# An antibody Fv against a Rubisco LSMT substrate-binding domain

Target sequence: MMEVKSARGKGKGVPQSLRALARILSCTTPQDLDHLVTEAGQTDGRLARRPLQDMNKEIQAHQMLSSLFIRLIEERNTTLMSLDSRDSSSLCERLPVRKQMAQDLLHGELRILKSASAWLENYCFSLT

Starting antibody: VH: QVQLVQSGGGLVKPGGSLRLSCAASGFTLKDYHMSWIRQAPGKGLEWVSDISARLGIPEYADFVKGRLTISRDNVKNSMYLHMNSLRVEDTAVYYCARLQGGYPVWGQGTLVTVSA VL: EIVMTQSPGTLSLSPGETATLSCRASQMIDEYVLAWYQQRRGQAPRLLIYGASNRHTDTPDRFRGSGSGTDFILTISRLEPEDFAVYYCQYLVSPDRTFGQGTKLEIK

Computed backbone of the complex, before any changes:
């Protein structure tokens, strides 16, 4: 396997399948697609598990993922602010344990999303 | 034109604290992934910490986690390394650097000496 | 965690000779994120090679990087007096942003 591993054994990486999808979506020519098929045949049959030969498209694929992760982070932050500021929310206000569990889940997800976002950013900077 | 100017080093006793400063000119610091790198006298380069561009996410080498803190002041176009609970083995020249996103830029280095 | 191991620790050669410096990663890495630096005494490091084999703008053509996977080589042909310095490889991507321990290239 020639791909840069996004997972570092600590749950901080970007899934390889997600990177592969972003690469496929960034391919715009028959030549790009032919390269992906040839590489898959020479490795383990899975498409787009190696960096794209066109560096600009490799960067675009990972910038797309970075934008997605930024949006997910924003949504979690909005939900966290909603939980903190509500005076009359229904079940969450009446069940403090459930509110705390929801906050803990969101903070855990934010930690993972932020680490992945930083990784994607660093990867893209490294290609330039 | 593009440069990083460092300040804030010096001599401190074990257990002491220092703040290292790194001011950027010629580029906007928050638009780049920034790093602190150190080099003990006569030794090799060792990565200390990063701060990401978009969200300012800090990352630290395992050996410094909990004692050193990276931060950024976007108004002053500067970043800092807050150093606490310093040990003799932290004695080194500390560099701030922009290592990616164009040509590398290194600060001039700031000596930190930790001794009794 | 990725560890970069350089060899030899010290390499003693004469001007005009060819130096071969090795950098080994503890696991496979993409060559896109491997760099080589030169550090002369009393100076900050300077980038020589990025992407394992691409010379930086001011790098003389006698510097050549190669390798992939776990094994990377810096070759310096026709050594000049200014080439006698310490050389580092680096894995660029955090949180495993690490340097090799360096190879000192010194005059025999």
């Amino acid at each position: 396997m020639m791909e840069v591993k996004s997972a570092r054994g600590k749950g901080k990486g970007v899934p390889q399948s997600l990177r592969a999808l972003a690469r496929i979506l960034s391919c715009t020519t028959p030549q790009d697609l032919d390269h992906l098929v040839t590489e898959a045949g020479q490795t383990d049959g899975r498409l787009a598990r190696r960096p794209l030969q066109d560096m600009n498209k490799e960067i675009q694929a990972h910038q797309m993922l970075s934008s997605l992760f930024i949006r997910l982070i924003e949504e979690r932050n909005t939900t966290l602010m909603s939980l903190d500021s509500r005076d009359s929310s229904s079940l969450c206000e009446r069940l403090p344990v459930r509110k705390q569990m929801a906050q803990d889940l969101l903070h855990g997800e934010l930690r993972i999303l932020k680490s992945a976002s930083a990784w994607l950013e660093n990867y893209c900077f490294s290609l330039t | 034109q593009v440069q990083l100017v460092q300040s804030g080093g010096g001599l401190v006793k074990p257990g002491g604290s220092l703040r290292l400063s790194c001011a950027a000119s010629g580029f906007t610091l928050k638009d780049y992934h920034m790093s602190w790198i150190r080099q003990a006298p006569g030794k090799g380069l060792e990565w200390v910490s990063d701060i990401s561009a978009r969200l300012g996410i800090p990352e630290y080498a395992d050996f410094v986690k909990g004692r050193l803190t990276i931060s950024r002041d976007n108004v002053k176009n500067s970043m800092y390394l807050h150093m606490n609970s310093l040990r003799v083995e932290d004695t080194a020249v500390y560099y701030c650097a922009r290592l990616q996103g164009g040509y590398p830029v290194w600060g001039q280095g700031t000596l930190v000496t930790v001794s009794a | 965690e990725i560890v970069m191991t350089q060899s030899p620790g010290t390499l003693s050669l004469s001007p005009g000779e060819t130096a071969t410096l090795s950098c080994r990663a503890s696991q496979m890495i993409d060559e896109y994120v491997l760099a080589w630096y030169q550090q002369r005494r009393g100076q900050a490091p300077r980038l020589l090679i990025y992407g394992a084999s691409n010379r930086h703008t001011d790098t003389p053509d006698r510097f050549r990087g190669s390798g992939s996977g776990t094994d990377f080589i810096l070759t310096i042909s026709r050594l000049e007096p200014e080439d006698f310095a310490v050389y580092y490889c680096q894995y660029l991507v955090s949180p495993d942003r690490t340097f090799g321990q360096g190879t000192k290239l010194e005059i025999k």

The target is a Rubisco LSMT substrate-binding domain-containing protein from rosids, possibly just one domain of it. The site centers on its C-terminal helix, from K114 to L127, where aromatic W119, Y123 and F125 lie among polar E121, N122 and S126. Target R8, P51, M55 and I70 contribute from elsewhere in the chain.

Antibody residues are marked HC (heavy chain) or LC (light chain) and numbered sequentially along each chain, not by an antibody scheme. Each variant is compared with the parent sequence, the best design up to that point. Every structure, gain, loss and tie described here is a computed estimate, with no measurement behind it.

## CDR-L3 and target W119

The first variant, LC Y91->Q + LC S94->Y, performs on a par with the parent sequence in silico and is not kept. Position 91 has no steady contact with either side chain. LC S94 only grazes target W119 and N122, whereas the tyrosine lies against both and against A118. The pose shifts, however: LC V93 leaves W119, and HC G101 loses its backbone hydrogen bond to target F125. The new packing may simply be offset by these losses.

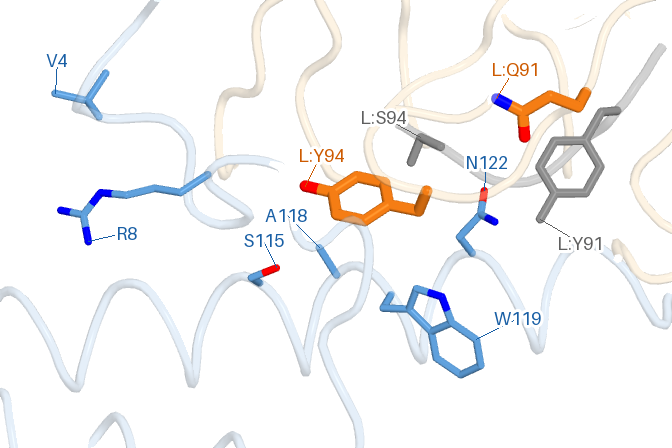
LC Y91->Q + LC S94->Y near target A118, W119 and N122, with old side chains gray, new ones orange and target residues blue. Here and below, any dashes link polar atoms that lie close in one sampled model; the discussion ignores those that don't recur across predictions.

LC L92->P + LC V93->I also leaves performance about unchanged, so the parent sequence stays. Position 92 hydrogen bonds to target N122 through its backbone, and proline preserves that bond. Isoleucine extends the reach of position 93 from target W119 to Y123. In addition, LC D30 settles against target P51, and the LC S94 backbone bonds to W119. These added contacts bring no net benefit.

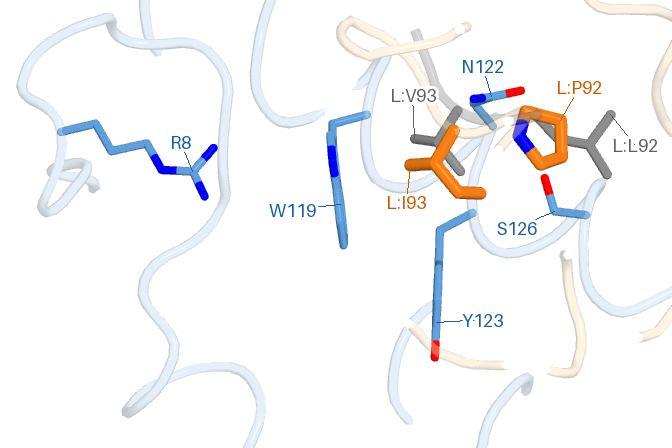
LC L92->P + LC V93->I beside target W119, N122 and Y123.

## The heavy chain around target E121 and F125

With HC H33->W + HC Q100->N, the design underperforms by a wide margin in silico and is dropped. In the parent sequence, HC H33 of CDR-H1 hydrogen bonds to target E121 and rests on N122 and F125. HC Q100 of CDR-H3 bonds to N122 and S126 and also lies against F125. The variant has no reliable pose. Tryptophan may crowd the helix, or the shorter asparagine may miss its partners, but the two effects cannot be separated.

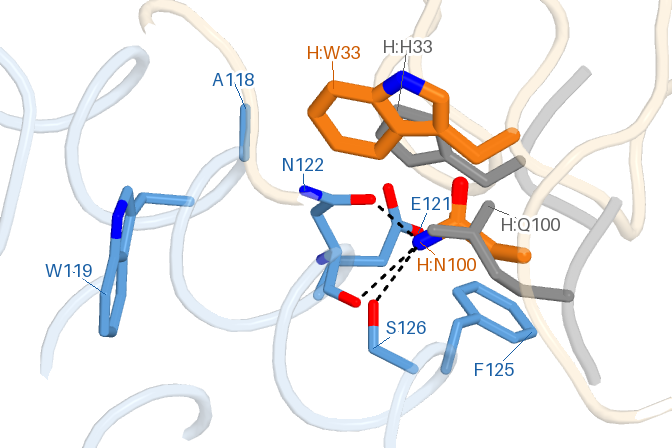
HC H33->W + HC Q100->N with target E121, N122, F125 and S126.

HC A53->F + HC R54->H, in CDR-H2, heavily underperforms as well and is discarded. Both original residues hydrogen bond to target E121 through their backbones, while HC A53 touches target F125 and HC R54 touches I70. No dependable placement emerges for the variant. A loop whose backbone comes so near the target plausibly has little room for new rings, though either mutation could be responsible.

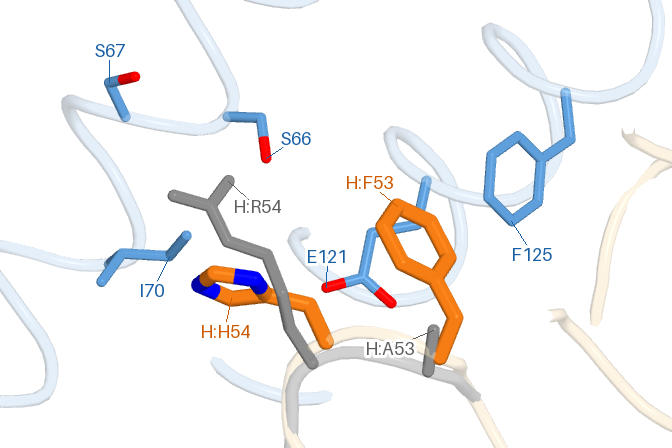
HC A53->F + HC R54->H near target I70, E121 and F125.

The single mutation HC R54->K roughly matches the parent sequence and is not adopted. Lysine gives up the contact with target I70 but retains the backbone bond to E121. The I70 contact therefore appears dispensable, at least when the side chain remains long and positive.

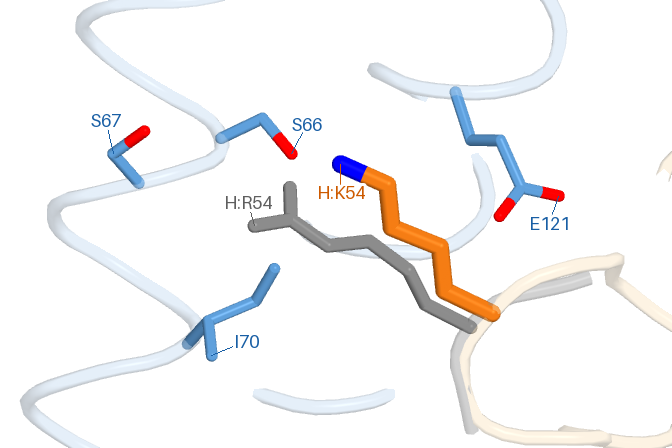
HC R54->K near target I70 and E121.

Combining HC S52->D + LC V33->T gives a variant that severely underperforms in silico and is set aside. HC S52, in CDR-H2, just brushes target A118 and E121, while LC V33, in CDR-L1, sits against target Y123. The variant cannot be positioned with confidence. Aspartate could repel E121, and threonine could weaken a nonpolar contact by replacing a methyl group with a hydroxyl. Neither idea is tested alone.

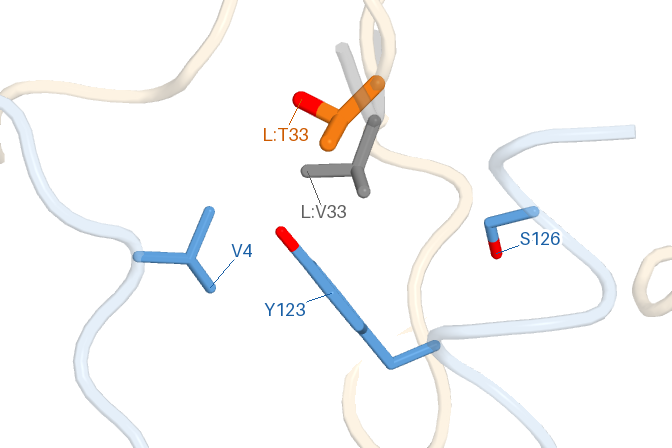
LC V33->T, overlaid on the earlier design's pose, with target Y123 and S126.

## The C-terminal helix and the loops around it

LC V93->L outperforms in silico and becomes the parent sequence. Valine in this CDR-L3 position contacts target W119, while the longer leucine spans W119 and Y123. Covering more aromatic surface is a plausible source of the gain. Yet isoleucine reaches the same pair without benefit when accompanied by LC L92->P, so side-chain shape or context probably matters too.

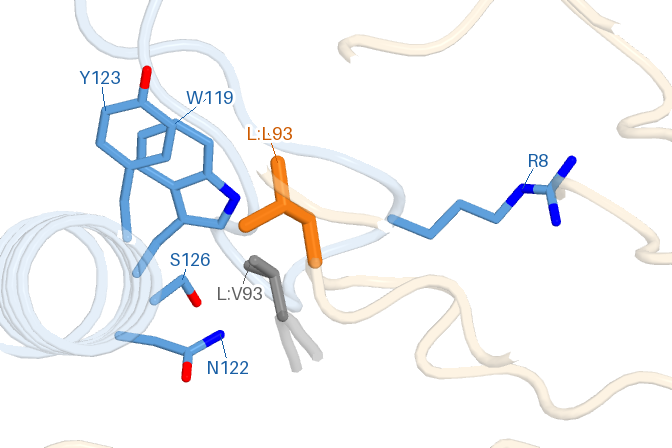
LC V93->L beside target W119 and Y123.

Against this new parent sequence, HC I57->Q + LC L93->W underperforms sharply and is not retained. HC I57, in CDR-H2, ordinarily lies on target K114 and A118, and LC L93 on W119 and Y123. The variant yields no trustworthy pose. Glutamine puts a polar group into a largely nonpolar contact, and tryptophan may exceed the space that leucine fills. Either could account for the decline.

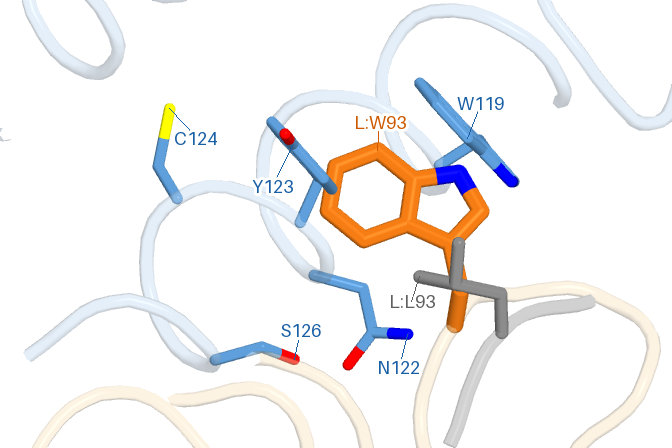
LC L93->W, overlaid on the earlier design's pose, with target W119, N122 and Y123.

HC H33->F makes no appreciable difference, and histidine stays. Phenylalanine cannot form the hydrogen bond to target E121, but it packs against E121, N122 and F125. A flat ring of roughly histidine's size seems sufficient here, perhaps because its packing makes up for the missing bond.

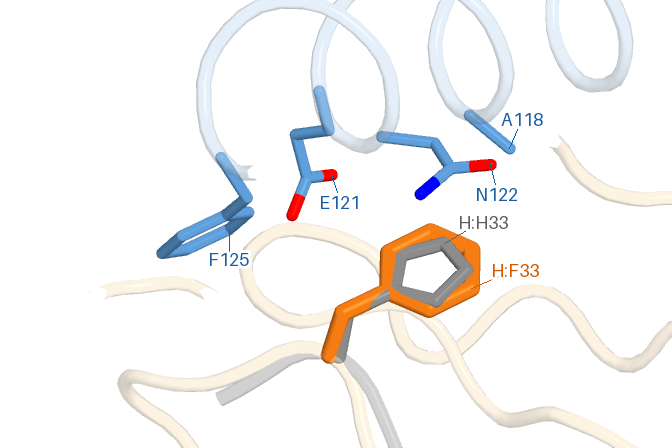
HC H33->F against target E121, N122 and F125.

Next, LC H56->A + LC L93->V outperforms in silico and is carried forward. LC position 56, in CDR-L2, has no steady target contact before or after. The restored valine loses target Y123 and only skims W119.

The gains appear on the heavy chain. HC Y32 now meets target F125, and HC Q100 exchanges its N122 bond and F125 packing for a hydrogen bond to target T128. HC G102 also pairs with T128, backbone to backbone. Since the variant differs from the starting antibody only by LC H56->A, that mutation accounts for its advantage over the start. The effect is presumably indirect, and the contacts do not reveal how it arises.

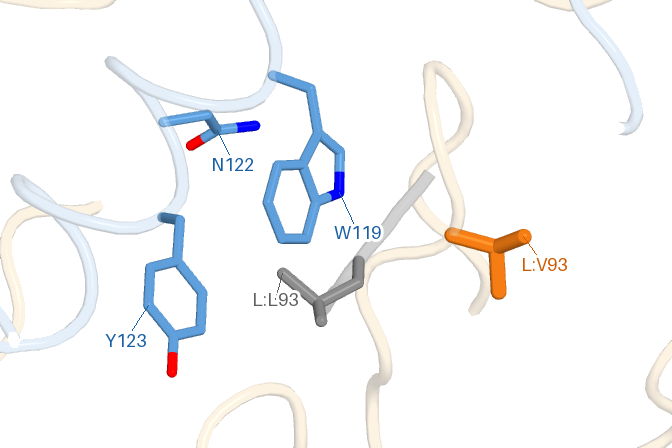
LC L93->V near target W119, N122 and Y123.

## Target N122 and the surrounding contacts

On its own, LC R97->L makes the design underperform drastically in silico, so arginine remains. This CDR-L3 residue hydrogen bonds to target N122, which a leucine side chain cannot do, and the variant has no credible pose. The bond probably helps anchor the helix, although arginine's charge or its support of the loop could also matter.

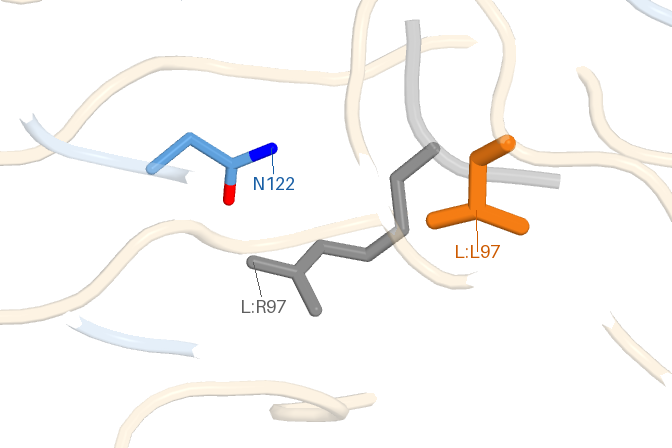
LC R97->L next to target N122.

HC D31->E + HC D50->N underperforms the parent sequence and is not taken up. Position 31, in CDR-H1, has only glancing contact with target F125 as either acid. HC D50, at the start of CDR-H2, grazes target N122, and asparagine makes no steady contact. Such small differences do not explain the result, though removing a charge might disturb the antibody's own polar network.

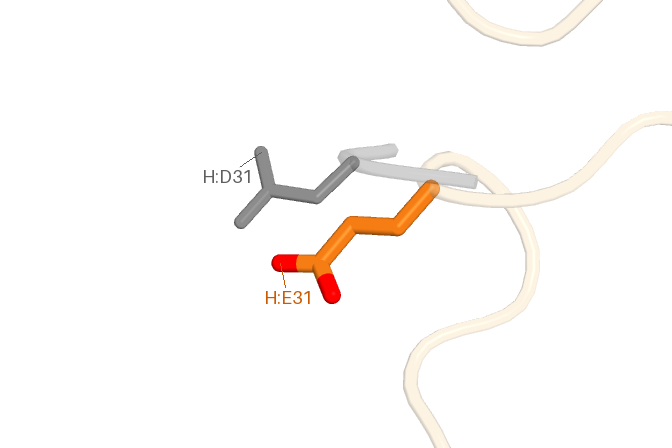
HC D31->E, with no target residue near enough to be drawn.

For LC D30->R + LC N54->Y, the result is marked underperformance in silico, and the parent sequence stands. LC D30, in CDR-L1, forms a salt bridge with target R19 and rests on P51. LC N54, in CDR-L2, has no regular partner on the target. The variant's placement is too uncertain to interpret. Charge reversal opposite R19 is a likely cause, but the tyrosine may contribute.

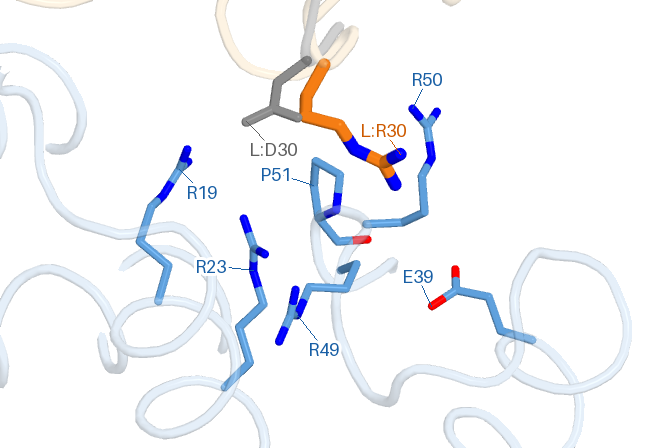
LC D30->R, overlaid on the earlier design's pose, with target R19, R23, R50 and P51.

HC H33->I + HC L55->M greatly underperforms and is left behind. Isoleucine still touches target E121, N122 and F125, but lacks histidine's E121 bond and A118 contact. In CDR-H2, methionine packs against target I73, where leucine only brushes I70 and I73, and HC A53 loses its contact with F125. Phenylalanine at HC 33 gives up the same hydrogen bond without penalty, so that loss alone is an unlikely explanation. The missing ring or the methionine may matter more.

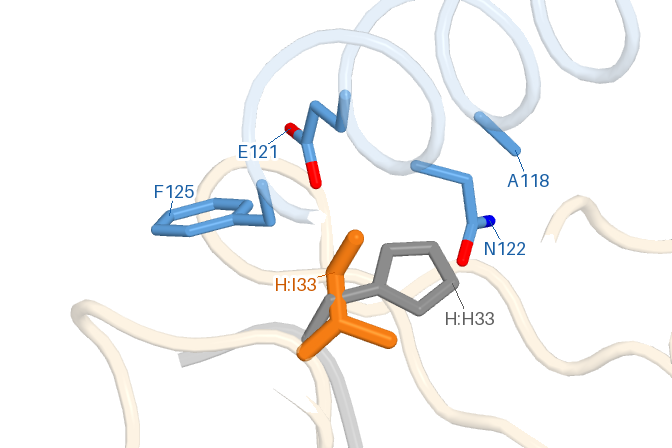
HC H33->I among target A118, E121, N122 and F125.

## The complex as a whole

The best design overall is the one produced by LC H56->A + LC L93->V.

Final antibody: VH: QVQLVQSGGGLVKPGGSLRLSCAASGFTLKDYHMSWIRQAPGKGLEWVSDISARLGIPEYADFVKGRLTISRDNVKNSMYLHMNSLRVEDTAVYYCARLQGGYPVWGQGTLVTVSA VL: EIVMTQSPGTLSLSPGETATLSCRASQMIDEYVLAWYQQRRGQAPRLLIYGASNRATDTPDRFRGSGSGTDFILTISRLEPEDFAVYYCQYLVSPDRTFGQGTKLEIK

Its only net mutation is LC H56->A. It far outperforms the starting antibody in silico, and its interface is predicted with moderate confidence.

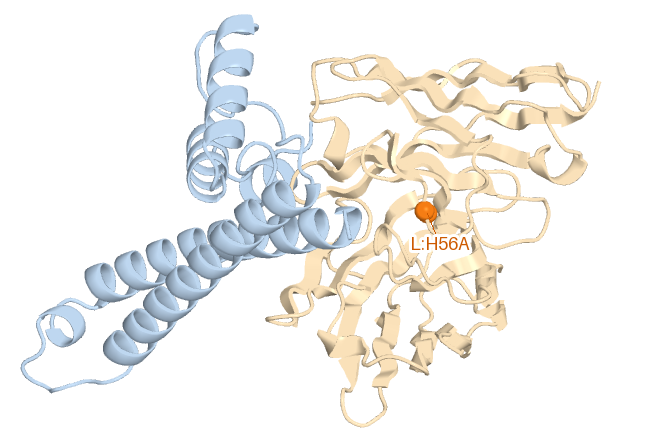
The whole final complex, with the target pale blue, the antibody pale orange and the side chain that differs from the start shown as orange spheres.

## What this target wants from a binder

The predictions favor a close fit along the C-terminal helix. Target E121 takes backbone bonds from HC A53 and HC R54, where lysine also serves. Target F125 is met by HC Y32, HC A53 and a modest ring at HC 33, either histidine or phenylalanine. Target N122 favors the long hydrogen-bond donor LC R97, while CDR-H3 holds the helix end through HC Q100, G101 and G102.

Nonpolar contacts come from HC I57 at target A118, LC V33 at Y123 and LC Y32 at P51, M55 and L127. Valine or leucine suits LC 93. Around the rim, the modelled complex pairs acids with target arginines: HC E59 with R8, LC D30 with R19 and LC E31 with R50. Away from direct contact, alanine is favored over histidine at LC 56.

The clearest thing to avoid is a nonpolar replacement for LC R97. Paired mutations also caution, less conclusively, against bulky rings at HC 33, HC 53 or LC 93, isoleucine at HC 33, polar groups in the nonpolar contacts, and like charges facing target E121 or R19.